# A nanobody against a nonstructural protein

The surface this nanobody covers is a patch of strands and adjoining loops on a target known here as Nonstructural protein, possibly a single domain of it. The binder meets it mainly with CDR2 and the nearby framework. Structures and outcomes alike come from computer prediction, and none is measured.

Target: MSLELKVGQVWRAKRPAAAGSFLCPMINDRQIIWIDSFGSEIQYDSPSVAPGRKYPKVTREAFEKWAGREVKSELPPGGEWARWNDQDRSQNK

Starting binder: DVQLQESGGGLVQAGGSLRLSCAASGSISSIGKMGWWRQAPGKEREFVARIYFNGFTFLADSVKGRFTISIDSAENTLALQMNRLKPEDTAVYYCFAGGGGGYWGQGTQVTVSS

Predicted starting complex, target first:
Amino acid sequence: MSLELKVGQVWRAKRPAAAGSFLCPMINDRQIIWIDSFGSEIQYDSPSVAPGRKYPKVTREAFEKWAGREVKSELPPGGEWARWNDQDRSQNK
Amino acid sequence: DVQLQESGGGLVQAGGSLRLSCAASGSISSIGKMGWWRQAPGKEREFVARIYFNGFTFLADSVKGRFTISIDSAENTLALQMNRLKPEDTAVYYCFAGGGGGYWGQGTQVTVSS
């Protein structure tokens, strides 16, 4: 299965998890910030990337295995990432 | 170490424009990510925009189409061009580098009057 991956997309895992601030946990979505010229490596930012750390690079295959659905249009208007909500933990309804 | 200093804030009428600058002491390219957050009185900080070392930019929906973020490597500065300003854009604007726990500026006040 091949997804059409583009820089700027925000993807949610097949099984979403919480990450980010302990006081304000977020859904650990990934925003694609770079794809190599051959399309074989994906670099992303996410709430789990600690300040000052390198942004993760993974193979396209690993990213596609993890990726469930694209969610950029669901991000809050004034927020950077989607918030984790226990009442909304069934994210695949 | 990176020190960040914002400038370019001020008072402007609704519909006007302002350009904020953030001067960095140190290498911008080694930071990986820079951006802007803002805070209005009595409200939580609000994400505005960020730019990555490779030129990719991301803007909050509330400012998309009106604001543009850029880096001037020659001047070692981050810029935020703010057009079609609205009273709800009134806030203290903070430059940041290196994600949420990285380096922050002291802020510059932007006030948009009707």

Residues are numbered sequentially along each chain, not by an antibody scheme. Each trial makes one swap in the best binder so far, called the reference, and is compared with it.

## CDR2 and the target's strands

Q: Binder F56, in CDR2, rests against target V7, G8, Q31 and I33. F56M: keep or toss, binding-wise?

A: Toss; predicted binding worsens. The pose shifts, and methionine holds target V7 and I33 but loses G8 and Q31. Binder F47 also leaves target E80, while binder F53 and F58 pick up contacts. A flexible chain probably covers this patch less well than a flat ring.

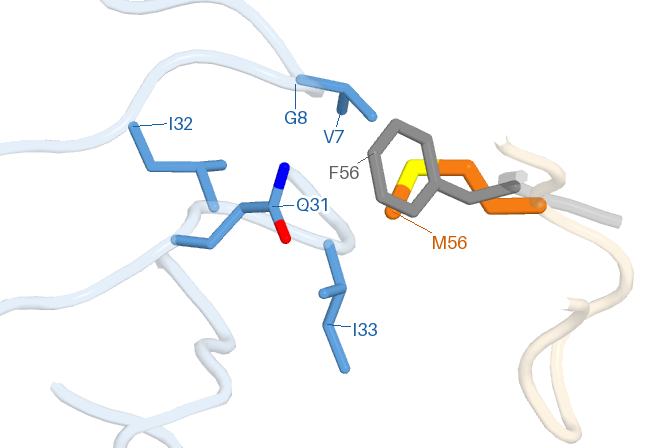
F56M near target V7, G8, Q31 and I33, with the old side chain gray, the new one orange and the target's residues blue. In every panel, a dashed line is a polar contact in that particular model; the discussion ignores those that don't recur across predictions.

Q: Binder F58, also in CDR2, lies against target Q31 and K72. Would F58R be a gain or a loss for binding?

A: A large predicted loss. The model cannot place this binder with confidence, so there are no new contacts to read. Losing the ring and putting a positive charge near target K72 may both contribute.

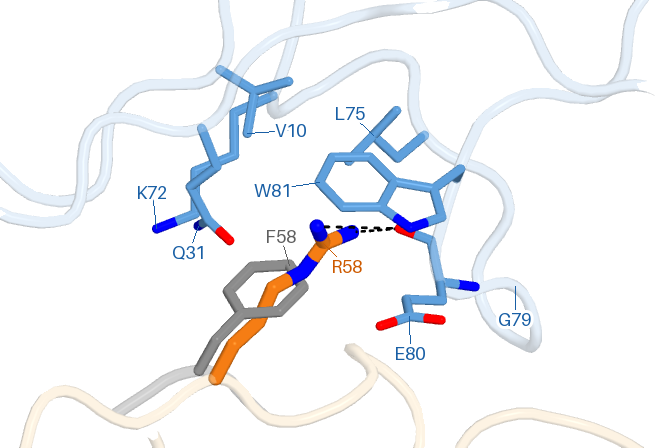
F58R with target Q31, K72, L75 and their neighbors.

Q: Binder N54, in CDR2, hydrogen-bonds to the backbone of target I33. Would N54T hurt how the binder sticks?

A: No, it is predicted to help, and N54T enters the reference. Threonine preserves the hydrogen bond and adds contact with target W34, while binder F53 settles against target Y55. Its hydroxyl and methyl groups seem to suit a spot where polar backbone lies beside an aromatic side chain.

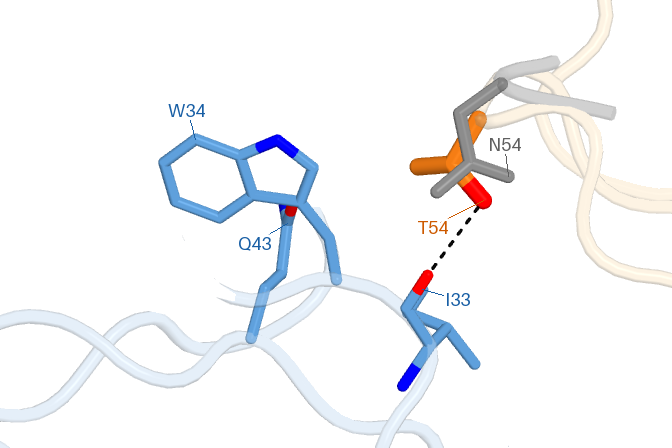
N54T with target I33, W34 and Q43.

Q: Binder Y52, in CDR2, touches target I33, D45 and Y55 and hydrogen-bonds to D45. Does Y52F tend to improve or spoil binding?

A: It spoils predicted binding badly, and no reliable pose emerges. Phenylalanine lacks only the hydroxyl, which suggests that the bond to target D45 is an important anchor.

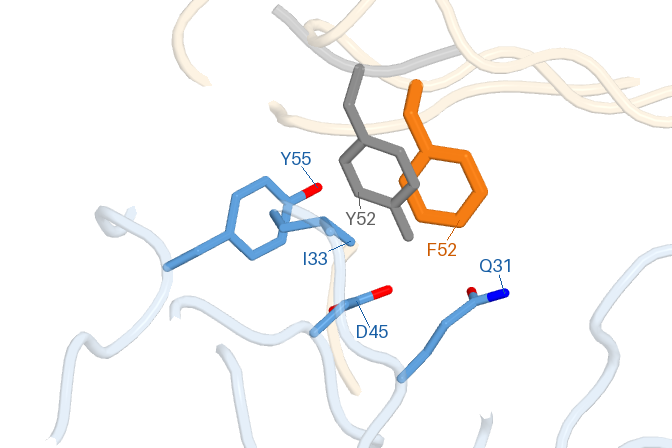
Y52F with target Q31, I33, D45 and Y55.

Q: Binder T54 bonds to the backbone of target I33 and leans on W34. Keep or toss T54I?

A: Toss; computed binding worsens sharply, and the binder's placement becomes uncertain. Isoleucine branches like threonine but is larger and has no hydroxyl. Asparagine and threonine can each hydrogen-bond through their side chains, so this position probably needs a small polar group.

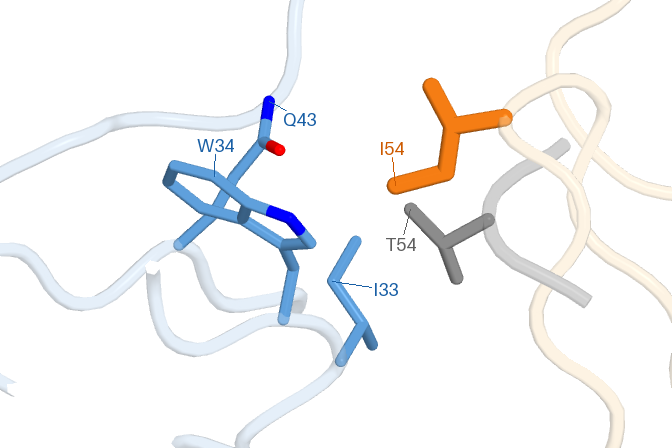
T54I with target I33, W34 and Q43.

## CDR3 and the CDR2 aromatics

Q: Binder G100, in CDR3, has no lasting contact with the target. Is G100N a gain or a loss?

A: Neither one, by prediction, so glycine stays. Asparagine only grazes target G20, S21, P47 and P51. Such glancing contacts probably bury too little surface to matter.

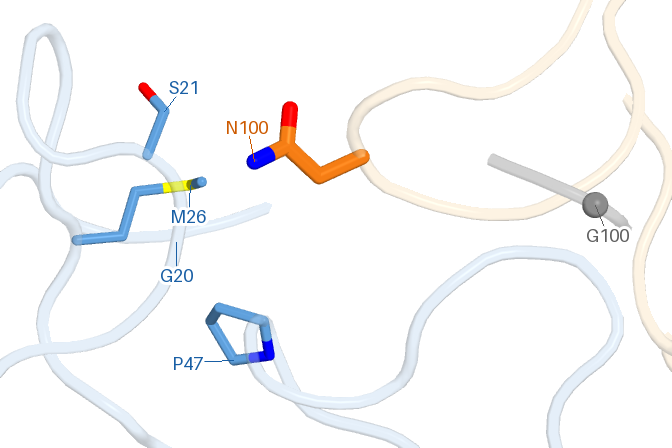
G100N with target G20, S21, M26 and P47, the old binder laid onto the new pose.

Q: In the current reference, binder F58 sits against target Q31 and L75. Would F58P hurt binding?

A: Yes, it is predicted to hurt. Proline makes no steady contact with the target, and binder F47 loses its hold on target E80. Proline is likely too short to fill the ring's space, and it may also distort the binder's backbone.

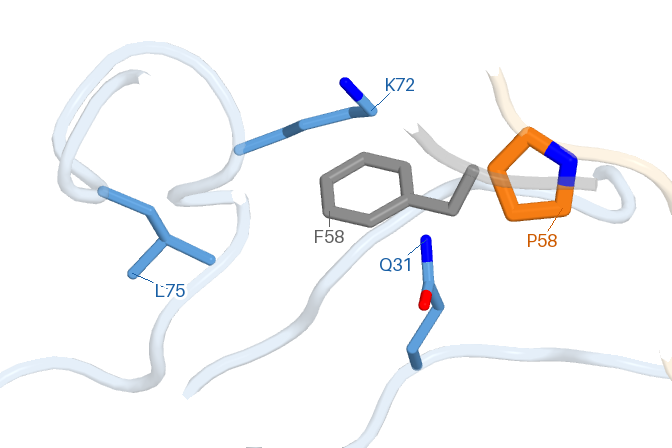
F58P with target Q31, K72 and L75.

Q: Binder Y52 lies among target I33, D45 and Y55, hydrogen-bonded to D45. Could you say whether Y52R improves or spoils binding?

A: It is expected to spoil it severely, and the model finds no dependable arrangement. Arginine could in principle pair with target D45, but charge apparently cannot replace a rigid ring that presents a hydroxyl at the right distance.

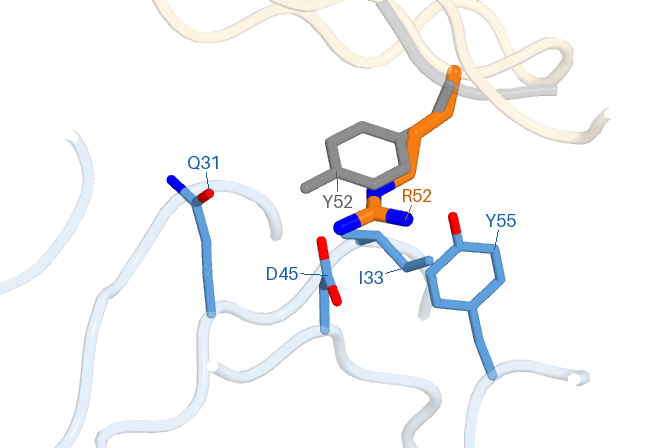
Y52R with target Q31, I33, D45 and Y55, the variant laid onto the earlier design's pose.

Q: Binder F56 spans target V7, G8, Q31 and I33. F56I: keep or toss?

A: Toss; predicted binding falls steeply. Isoleucine reaches only target V7, although binder F58 picks up G8. Being hydrophobic is evidently not enough. Reach and shape seem to matter, since the longer methionine also touches target I33 and costs less.

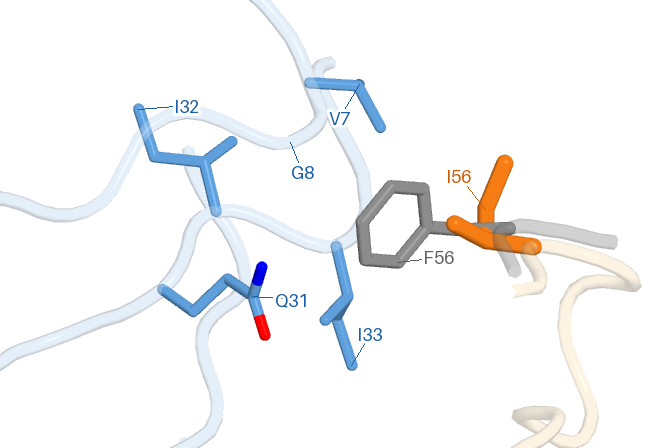
F56I with target V7, G8, Q31, I32 and I33.

Q: Binder Y52 has its ring against target I33 and Y55 and its hydroxyl at D45. Would Y52E be a gain or a loss?

A: A large loss in the prediction, with no trustworthy pose. Glutamate removes the ring and would bring a negative charge close to target D45, likely trading a hydrogen bond for repulsion.

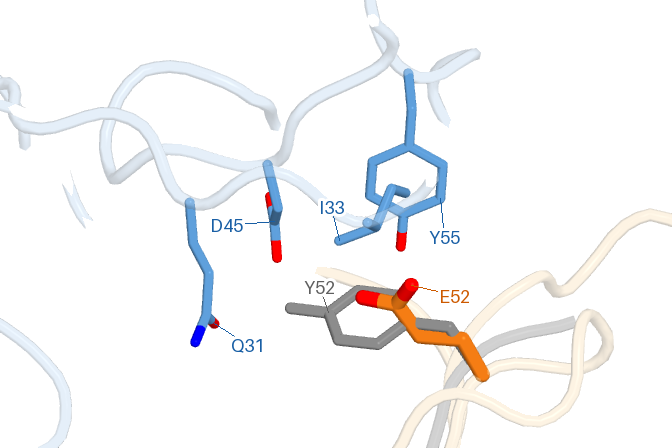
Y52E with target Q31, I33, D45 and Y55, the variant laid onto the earlier design's pose.

## The target's P51 loop and the CDR2 face

Q: Binder G98, in CDR3, has no steady target contact in the current reference. Would G98E hurt binding?

A: No, the prediction shows no real effect, and the reference is unchanged. Glutamate meets target P51 and hydrogen-bonds to the backbone of target G52. The cost of confining a flexible, charged side chain may cancel what these contacts offer.

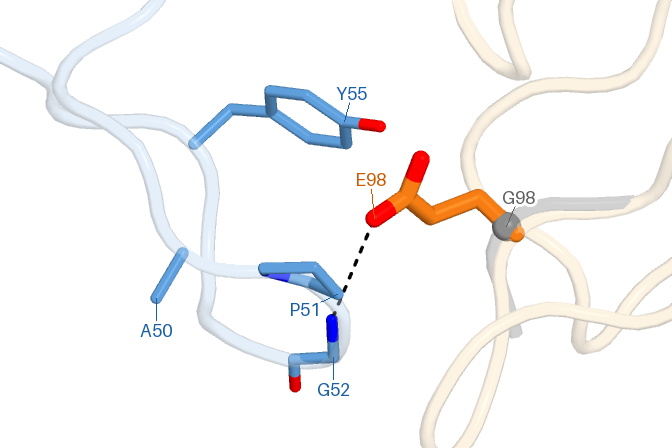
G98E with target A50, P51, G52 and Y55.

Q: Binder F53, in CDR2, rests on target Y55. Does F53Q tend to improve or spoil binding?

A: It tends to spoil it, according to the model. Glutamine keeps no lasting contact, and a salt bridge gained between binder E44 and target R83 does not compensate. Contact between the aromatic rings is probably worth having.

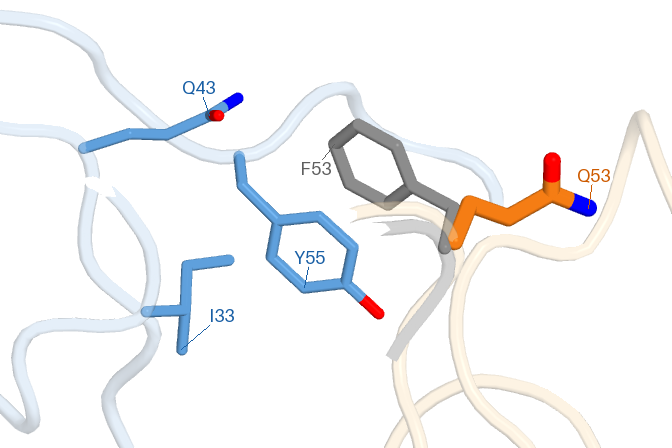
F53Q with target I33, Q43 and Y55.

Q: Binder F58 covers target Q31 and L75. Is F58K one to keep or toss?

A: Toss; modelled binding is far worse. Lysine merely brushes target Q31, and binder F47 again parts from target E80. Lysine and arginine both cost more than proline, suggesting that positive charge near target K72 adds to the penalty of losing the ring.

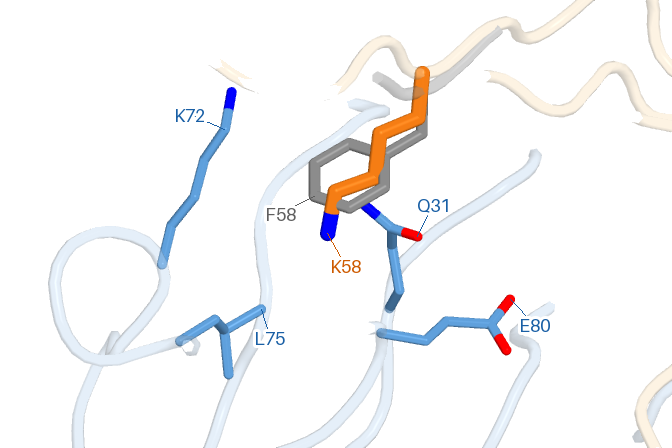
F58K with target Q31, K72, L75 and E80.

Q: Binder G98 still holds no steady contact. Would G98A be a gain or a loss?

A: A predicted gain, and G98A joins N54T in the reference. Alanine's methyl nestles against target P51, and binder E44 forms a salt bridge with target R83. Glutamate also reaches P51 without benefit, so the advantage may lie in making that contact with a small, uncharged group. Alanine may also steady the glycine-rich CDR3.

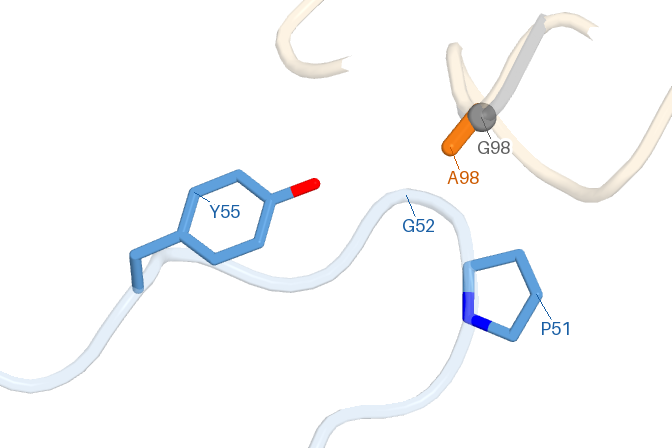
G98A with target P51, G52 and Y55.

Q: Binder Y52 fits against target I33, D45 and Y55, with its hydrogen bond to D45. Would Y52W hurt binding?

A: Yes, it is predicted to hurt a great deal. Tryptophan still bonds to target D45 and touches Q31, I33 and Y55, but the framework's grip loosens. Binder E44 loses target R83, binder E46 leaves target G78, and binder F47 trades its backbone hydrogen bond to G78 for simple contact. The bulkier ring probably nudges the binder out of position, so bonding to D45 is not sufficient.

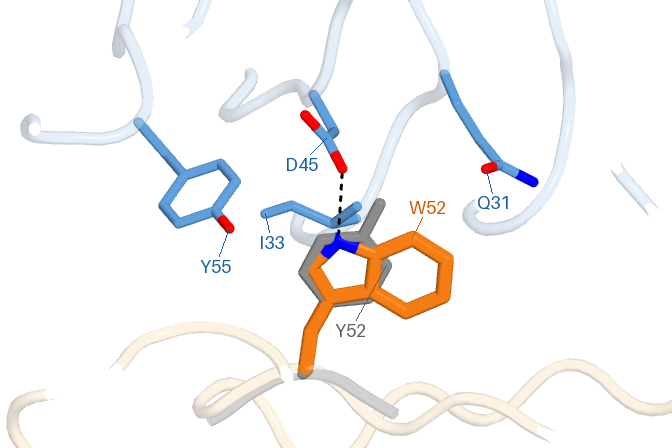
Y52W with target Q31, I33, D45 and Y55.

Q: Binder R50, in CDR2, hydrogen-bonds to target Q31 and lies against E80 in a salt bridge. Would you expect R50K to improve or spoil binding?

A: It improves predicted binding and is carried forward. Lysine keeps the same contacts. Elsewhere, binder K33 gains a salt bridge to target E80, and binder G101 forms a backbone hydrogen bond with target P51. The slimmer lysine may leave room for binder K33 to share E80, though its own contacts do not explain the gain.

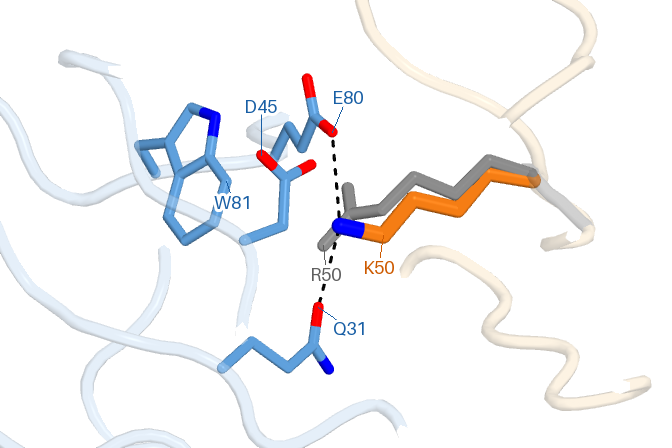
R50K with target Q31, D45, E80 and W81.

## The whole interface

The best design combines N54T, G98A and R50K. It is predicted to bind far better than the starting nanobody, with a confidently modelled interface.

Final binder: DVQLQESGGGLVQAGGSLRLSCAASGSISSIGKMGWWRQAPGKEREFVAKIYFTGFTFLADSVKGRFTISIDSAENTLALQMNRLKPEDTAVYYCFAAGGGGYWGQGTQVTVSS

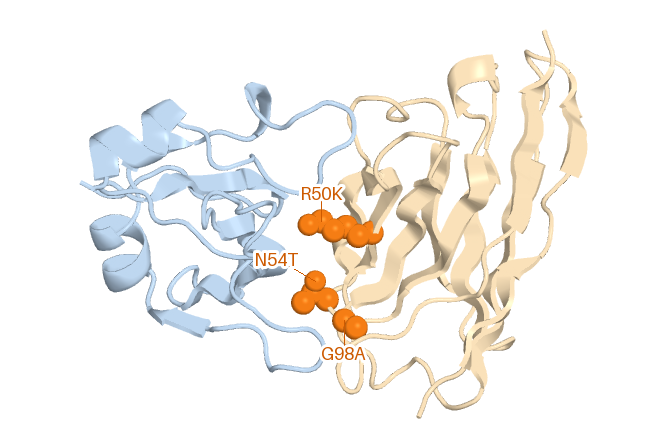
The whole final complex, with the target pale blue, the binder pale orange and the side chains that differ from the start as orange spheres.

The predictions favor an aromatic CDR2 over the target's strands. Binder position 52 wants tyrosine, whose size and hydroxyl suit target I33, D45 and Y55. Phenylalanine is favored at binder 53 against target Y55, at 56 across target V7, G8, Q31 and I33, and at 58 against target Q31, K72 and L75.

Around these rings, the predictions favor compact, polar threonine at binder 54, beside target I33 and W34, and small, nonpolar alanine at 98, against target P51. Lysine is preferred to arginine at binder 50, where it shares target E80 with binder K33. Framework residues E44, E46, F47, D61 and S62 meet the target loop from P77 to R83 in the final model, though no trial swaps them.

The predictions argue against giving up any of those rings, adding charge or bulk at binder 52, placing positive charge at 58, or putting a purely hydrophobic side chain at 54. Glutamate at binder 98 and asparagine at 100 are tolerated but bring no predicted benefit.